The target was the dinitrogenase iron-molybdenum cofactor protein from Mycoplasmatota, possibly just one domain of it.

Target sequence: MLVVAIAVKDNLIAQHFGHCDYFKVYEVENNQIKNDYQIKNPPHQKGALPNFLYQNNINVVITGNLGEMAVNNLVNLGIEAIRGVEGQPEEIIKKYLNNTLESSNVICEEHQNHNH

Starting nanobody, numbered sequentially along its chain: QVQLVESGGGSVQAGGSLRLSCAASGSLSGMFRVGWFRQAPGKEREGVAALFTRSLRAYYANSVKGRFTVSLDNAKNTVYLQMNSLKPEDTALYYCAAQRPGGAGGASVEGYDYWGQGTQVTVSA

A model of the two together, with the target as the first chain:
Amino acid sequence: MLVVAIAVKDNLIAQHFGHCDYFKVYEVENNQIKNDYQIKNPPHQKGALPNFLYQNNINVVITGNLGEMAVNNLVNLGIEAIRGVEGQPEEIIKKYLNNTLESSNVICEEHQNHNH
Amino acid sequence: QVQLVESGGGSVQAGGSLRLSCAASGSLSGMFRVGWFRQAPGKEREGVAALFTRSLRAYYANSVKGRFTVSLDNAKNTVYLQMNSLKPEDTALYYCAAQRPGGAGGASVEGYDYWGQGTQVTVSA
């Protein structure tokens, strides 16, 4: 069971990982959504969200904007961090499962190193 | 059950290059994450590189960043570690590892379900 969390604010992907309203969580088996639910963003404490997601058995987190330190913390917990994403959670999860989700980390890594 | 078999290890002089291969008996594209670890004598096994198989996004230990490249060839069901600009400090037994989807997380050895037997890399000054 793969567990994918999308940070949500105002019914869209949150542009700030730590300031989302909730995480929309999708449980995926055999590339199909089996279940979905919401986890409230916990009381704000700097640096606490990577461990919170780990404790909730999250494998993948998808968000709009995410700092490099947070990416490293998530990866060190074995969580795939996908940033630079826009749109509605329902669209985003479909694109992720179809391997068509565009992310600045996946697409723009070379450009960030050279000219961005 | 997936079996992982590493190859491509050997002895090389500092500044040299080696390419490690890890052939899998089961689908690597069906895994969540594949990775390379190493263990030098008297040290703990440490993560060297990891690749999330869906995004193909790779992450590296700071000590190897810019010198090592991990890649996955789905057609050959093989993960590679290209090691350039090798240093004596890179001398270790190198292991390939893979994690199933939805396994317990963690960047350390506990986060991986399948392990190879290892291939030795020796870098002389």
């Amino acid at each position: 069971m793969l567990v994918v969390a999308i940070a949500v604010k105002d019914n869209l992907i949150a542009q700030h990982f730590g300031h989302c309203d909730y995480f929309k969580v999708y449980e995926v088996e055999n590339n199909q959504i089996k279940n979905d639910y919401q986890i409230k963003n916990p009381p704000h404490q700097k640096g606490a969200l990577p461990n919170f997601l780990y404790q909730n058995n999250i494998n993948v987190v998808i968000t709009g904007n995410l700092g490099e330190m947070a990416v490293n913390n998530l990866v060190n917990l074995g969580i795939e961090a996908i940033r630079g994403v826009e749109g509605q959670p329902e669209e985003i999860i479909k694109k992720y499962l179809n391997n068509t989700l565009e992310s600045s980390n996946v697409i723009c890594e070379e450009h960030q190193n050279h000219n961005h | 059950q997936v079996q992982l078999v590493e190859s491509g290890g050997g002895s090389v002089q500092a500044g040299g290059s080696l390419r490690l291969s890890c052939a899998a008996s089961g689908s690597l594209s069906g895994m969540f994450r594949v990775g390379w670890f190493r263990q030098a004598p008297g040290k703990e096994r440490e993560g060297v590189a990891a690749l999330f198989t869906r995004s193909l996004r790779a992450y590296y230990a700071n000590s190897v960043k810019g010198r090592f490249t991990v890649s996955l060839d789905n057609a050959k069901n093989t993960v590679y570690l290209q090691m350039n600009s090798l240093k004596p400090e890179d001398t270790a037994l190198y292991y390939c590892a893979a994690q199933r989807p939805g396994g317990a997380g963690g960047a350390s050895v506990e986060g991986y379900d399948y392990w190879g037997q290892g291939t030795q890399v020796t870098v002389s000054a």

All structures and binding effects here were predictions, drawn from evaluating modelled interfaces rather than from measurements.

The first candidate, bearing G102N and G106N in CDR3, was predicted to underperform the starting design. G106 had made a backbone hydrogen bond with target L77, whereas the asparagine only grazed target Y54. Position 102 had little contact either way. Despite some new contacts elsewhere, binder R54 lost a hydrogen bond and binder A107 its packing. Neither substitution could be blamed alone, and the starting design remained the current lead.

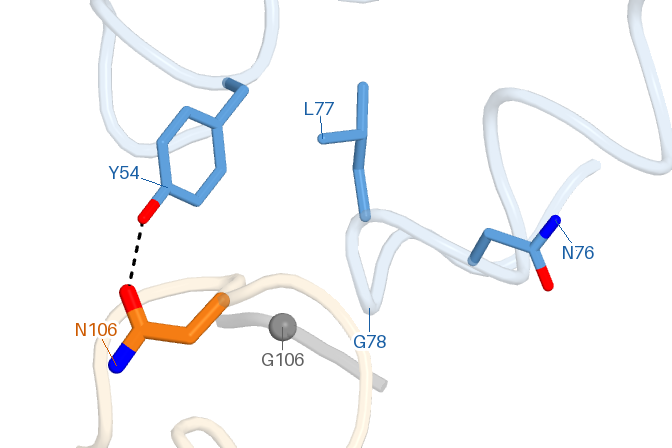
G106N near target Y54, N76, L77 and G78, with the old side chain in gray, the new one in orange and target residues in blue. Throughout, dashed lines are the polar contacts of just the one model drawn; the description keeps to bonds found in a majority of the models.

The variant with S55T in CDR2 and A104K in CDR3 was modelled as a stronger binder than the current lead. Threonine kept the serine's hydrogen bond to target E80 and, with its extra methyl group, also packed against that residue. Lysine reached target Y54, where alanine had made no lasting contact, and binder P101 settled against target L2. Either substitution could have helped, and both were carried forward.

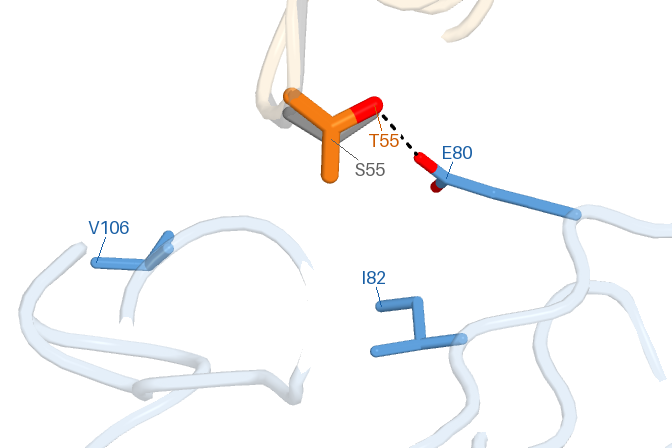
S55T beside target E80, I82 and V106.

As a result of G106T, predicted affinity rose. In the current lead, this CDR3 glycine only brushed target N76, L77 and G78. Threonine packed against target Y54 and L77, so a small branched side chain apparently made use of helical surface that glycine left uncovered. This candidate became the current lead.

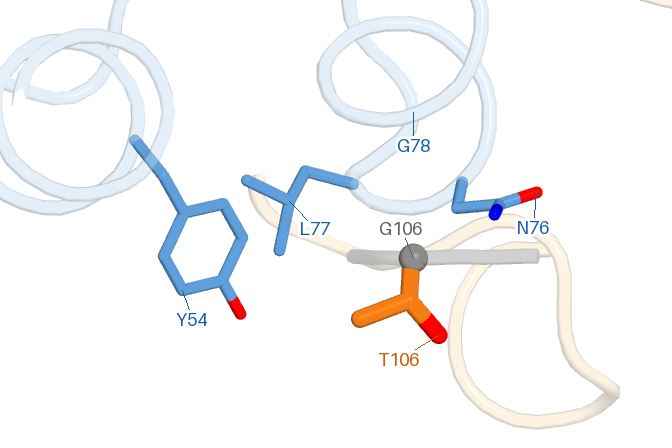
G106T with target Y54, N76, L77 and G78.

Applied next door in CDR3, A107L was predicted to be highly detrimental. Alanine had packed on target N76 and shared a backbone hydrogen bond with it, while leucine held no stable contact. Binder G103 also lost its bond to target N59, and T106 its packing on target L77. New contacts formed, but the pattern suggested that leucine had unseated the loop, and it was dropped.

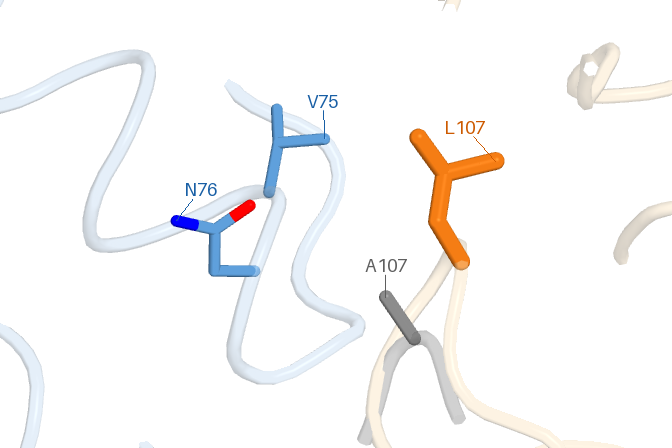
A107L near target V75 and N76.

The binder bearing F52H and R54L, both in CDR2, fell far short of the current lead in the predictions. F52 had lain against target I79 and E80. R54 had hydrogen-bonded to target N31, N99 and the L97 backbone, while packing on Y96 and L97. Leucine could not supply those bonds, and histidine offered a smaller, more polar ring. The variant could not be placed reliably on the target, so these explanations remained inferences.

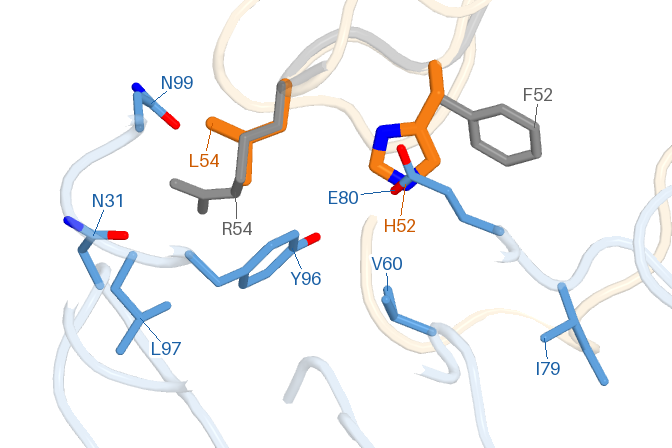
R54L and F52H laid onto the earlier design's pose, with target N31, I79, E80, Y96, L97 and N99.

The R54N variant, set against the current lead, was a weaker binder in the model. Asparagine still bonded to target N99 and packed on Y96, and it found the Y96 backbone, but it lost N31 and L97. A short polar side chain seemed to do only part of the work of arginine, with its long reach and multiple donors. Arginine stayed.

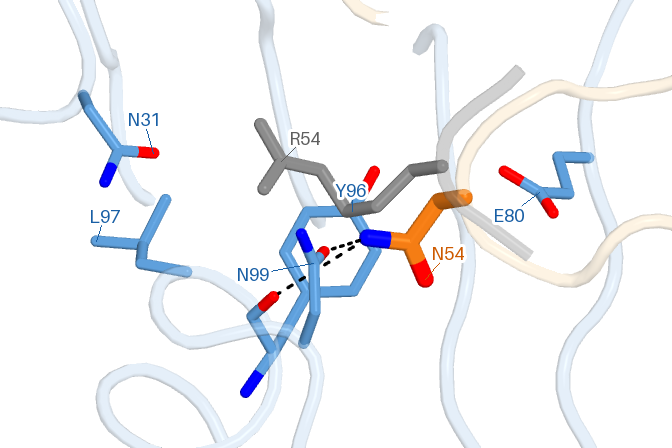
R54N among target N31, E80, Y96, L97 and N99.

With F52Y in CDR2 and P101F in CDR3, much of the predicted affinity was lost. No dependable pose emerged to show what became of F52's packing on target I79 and E80, or P101's on target L2. The added hydroxyl may have been hard to accommodate, or the loop may have needed proline's rigidity. The pair could not distinguish these possibilities.

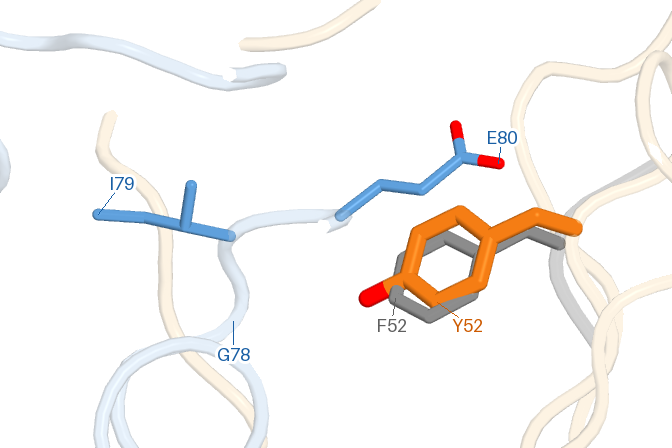
F52Y beside target G78, I79 and E80.

Together, R33K in CDR1 and G103N in CDR3 were predicted to be very harmful to binding. R33 had only skimmed target V75 and G78, and lysine still skimmed G78. Position 103 kept its backbone hydrogen bond to target N59. Such small contact changes did not explain so large a loss, and the current lead stood.

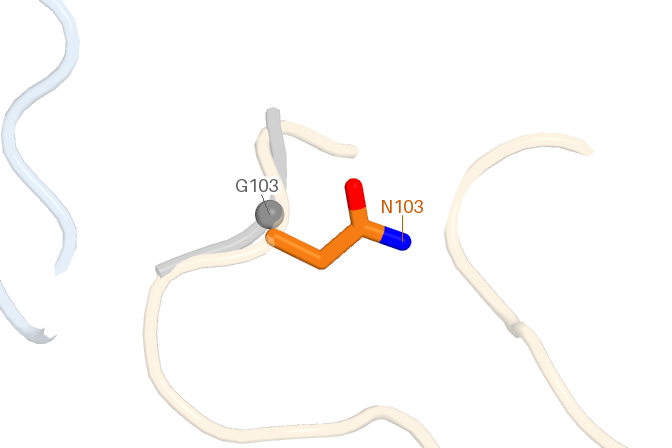
G103N, with no target residue close enough to be drawn.

The binder bearing F52D was computed to underperform the current lead by a wide margin, and its position on the target was uncertain. A ring that had covered target I79 and E80 became a short carboxylate. That probably sacrificed nonpolar packing while putting a negative charge near the glutamate's own.

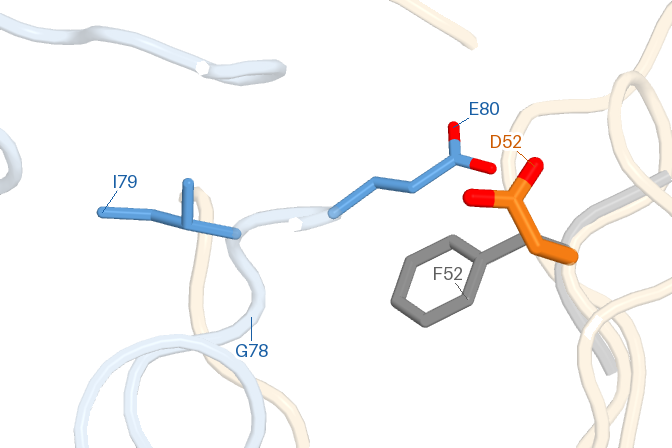
F52D laid onto the earlier design's pose, with target G78, I79 and E80.

The variant combining Y59M in CDR2 with A107L was a weaker predicted binder than the current lead. Methionine kept the tyrosine's packing on target V75 and added N76, but leucine again lacked the alanine's hold on N76. The pose shifted, and binder R57 gained a salt bridge with target E68, while binder R54 lost its bonds to target N31 and L97. The setback was smaller than with A107L alone, hinting at some compensation, but neither substitution was kept.

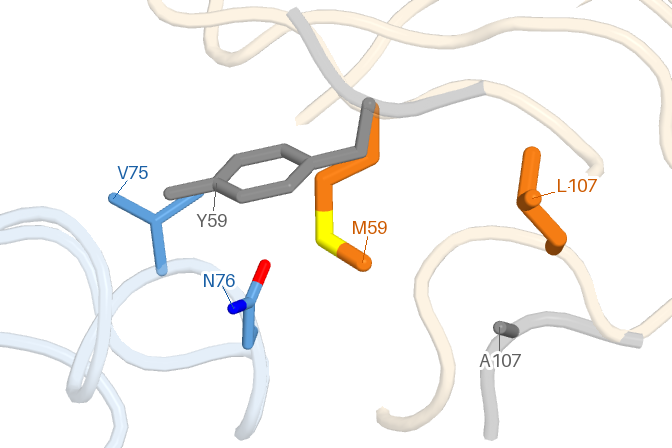
Y59M and A107L near target V75 and N76, with the old binder laid onto the new pose.

As a result of R54P and T55M, computed affinity dropped sharply, and no convincing complex was found. Proline could not reproduce arginine's bonds to target N31, L97 and N99, and it may have distorted CDR2. Methionine lacked the hydroxyl that threonine had offered target E80 while packing on E80 and I82. Either substitution could have been damaging.

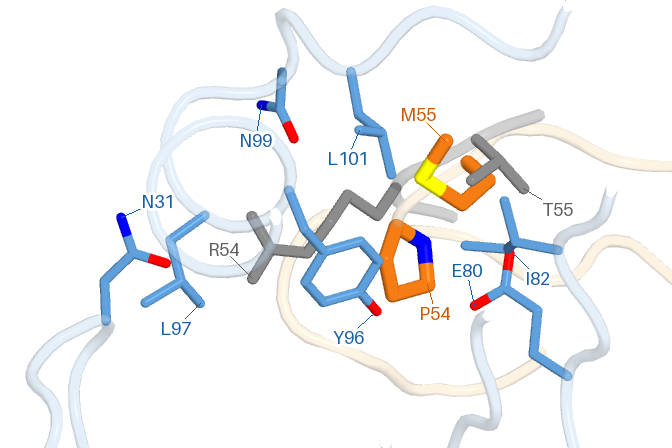
R54P and T55M laid onto the earlier design's pose, with target N31, E80, I82, Y96, L97 and N99.

Applied to the current lead, the reversions T55S and T106G were predicted to be detrimental. Serine still hydrogen-bonded to target E80 but no longer packed on E80 or I82. Glycine gave up the packing on target Y54 and L77. Hydrogen bonding at 55 thus survived while packing was lost at both sites, which supported keeping the threonines.

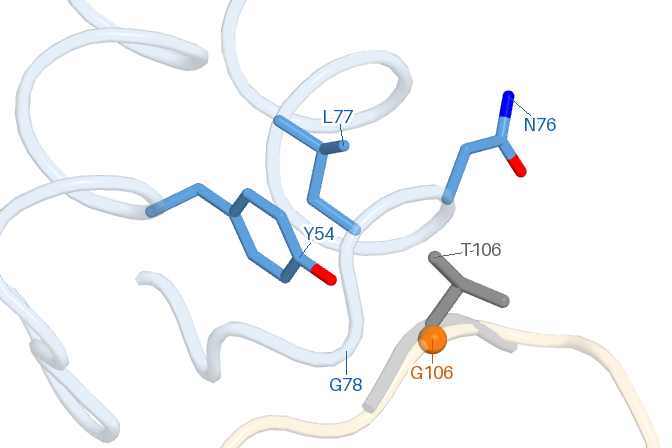
T106G with target Y54, N76, L77 and G78.

The binder bearing R57S in CDR2 and G102P in CDR3 trailed the current lead in the predictions. Arginine had hydrogen-bonded to target S103, whereas serine hardly reached E80. Proline made more contact than glycine, packing on target L2 and N59 and forming a backbone bond with M1. However, binder P101 lost target L2, and binder F32 and T55 lost their packing on target E80. The local gain apparently did not cover those losses.

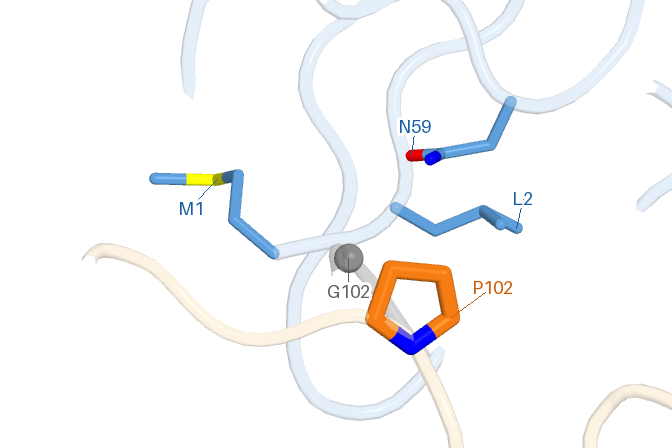
G102P beside target M1, L2 and N59.

The T106V variant was modelled as a much weaker binder than the current lead. Valine, nearly threonine's shape but with a methyl for its hydroxyl, kept the packing on target Y54 and lost L77. The hydroxyl may have suited a partly exposed site or helped shape CDR3, but the contacts alone did not account for the size of the effect.

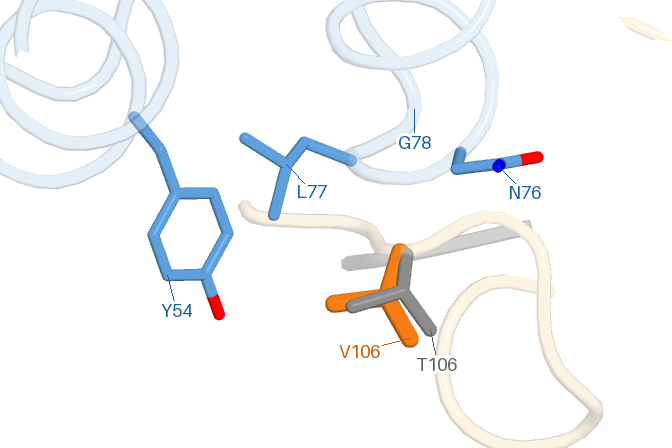
T106V with target Y54, N76, L77 and G78.

With F32Y in CDR1 and Y59W in CDR2, expected affinity fell steeply. F32 had nestled among target L2, N59, V60 and E80, and binder Y59 had rested on target V75. Both side chains grew, so crowding was plausible, as was the cost of burying a hydroxyl at 32. Without a trustworthy pose, the cause remained open.

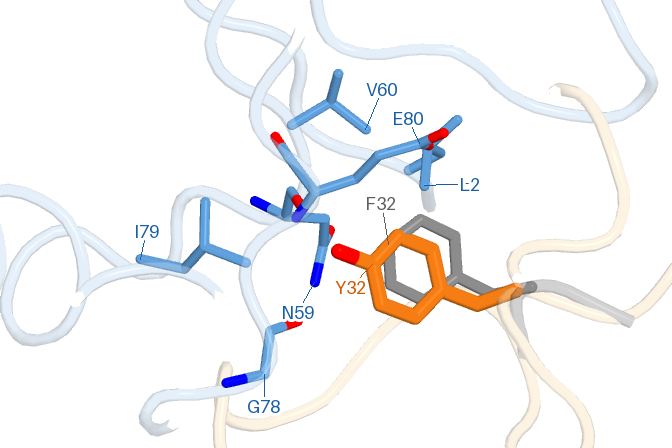
F32Y laid onto the earlier design's pose, with target L2, N59, V60, G78, I79 and E80.

On its own, F52H was predicted to be severely detrimental, again leaving the binding geometry unresolved. It was therefore damaging even without R54L. Alongside the aspartate and tyrosine candidates, this suggested that the patch at target I79 and E80 preferred a wholly nonpolar ring, and F52 stayed.

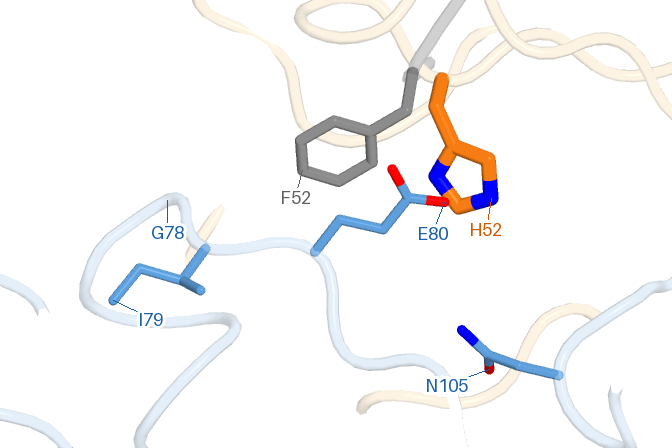
F52H near target G78, I79, E80 and N105.

The binder bearing A107F and S108G in CDR3 was predicted to outperform the current lead. Phenylalanine preserved the alanine's backbone bond and packing with target N76, while position 108 had no persistent contact before or after. Binder P101 gained a backbone bond with target M1, although T106 lost its packing on target L77. Bulk alone evidently had not been leucine's problem. A flat ring may have fitted better, or glycine may have let the loop adjust, and the two were kept together.

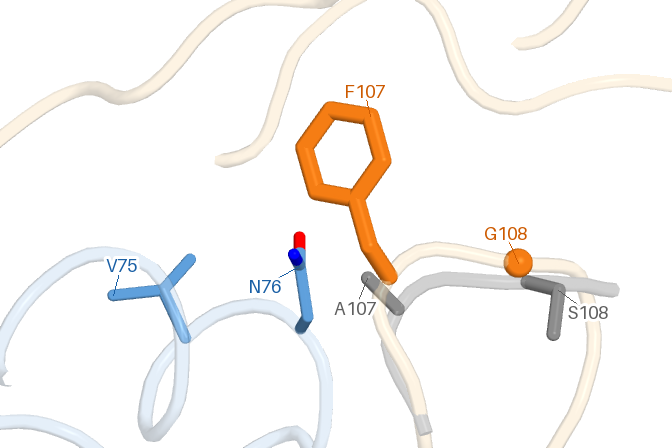
A107F and S108G near target V75 and N76.

That candidate was the best overall. Carrying S55T, A104K, G106T, A107F and S108G, it had a confidently modelled interface and was predicted to bind far better than the starting nanobody.

Final sequence: QVQLVESGGGSVQAGGSLRLSCAASGSLSGMFRVGWFRQAPGKEREGVAALFTRTLRAYYANSVKGRFTVSLDNAKNTVYLQMNSLKPEDTALYYCAAQRPGGKGTFGVEGYDYWGQGTQVTVSA

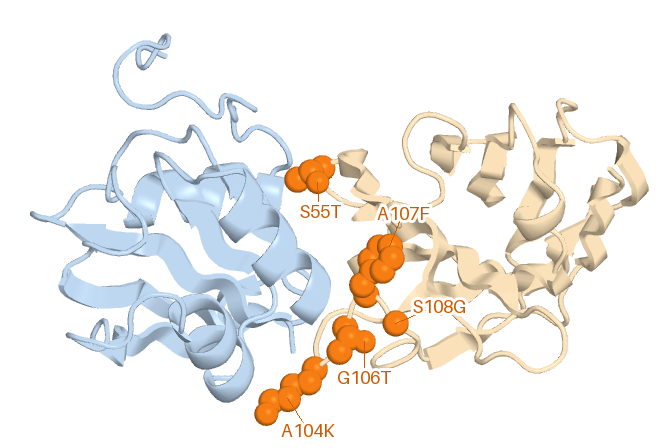
The whole final complex, with the target in pale blue, the binder in pale orange and side chains differing from the start as orange spheres.

So what did this target want? The predictions favored nonpolar rings at binder 32 and 52, covering target L2, V60, I79 and E80, with the firmer evidence at 52. They favored arginine at 54, long enough to bond with target N31, N99 and the backbone of Y96 and L97. Threonine at 55 both bonded to and packed on target E80, while binder Y59 covered target V71 and V75.

In CDR3, the favored design made backbone bonds from binder P101, G103 and F107 to target M1, N59 and N76, respectively, and laid K104 against target Y54, Q55 and N57. Threonine was preferred at 106, and phenylalanine at 107 was supported only in company with G108.

The predictions argued against polar or charged replacements at binder 52, shorter side chains at 54, valine at 106 and leucine at 107. Above all, they disfavored gaining a new contact at the expense of established ones in CDR2 and CDR3.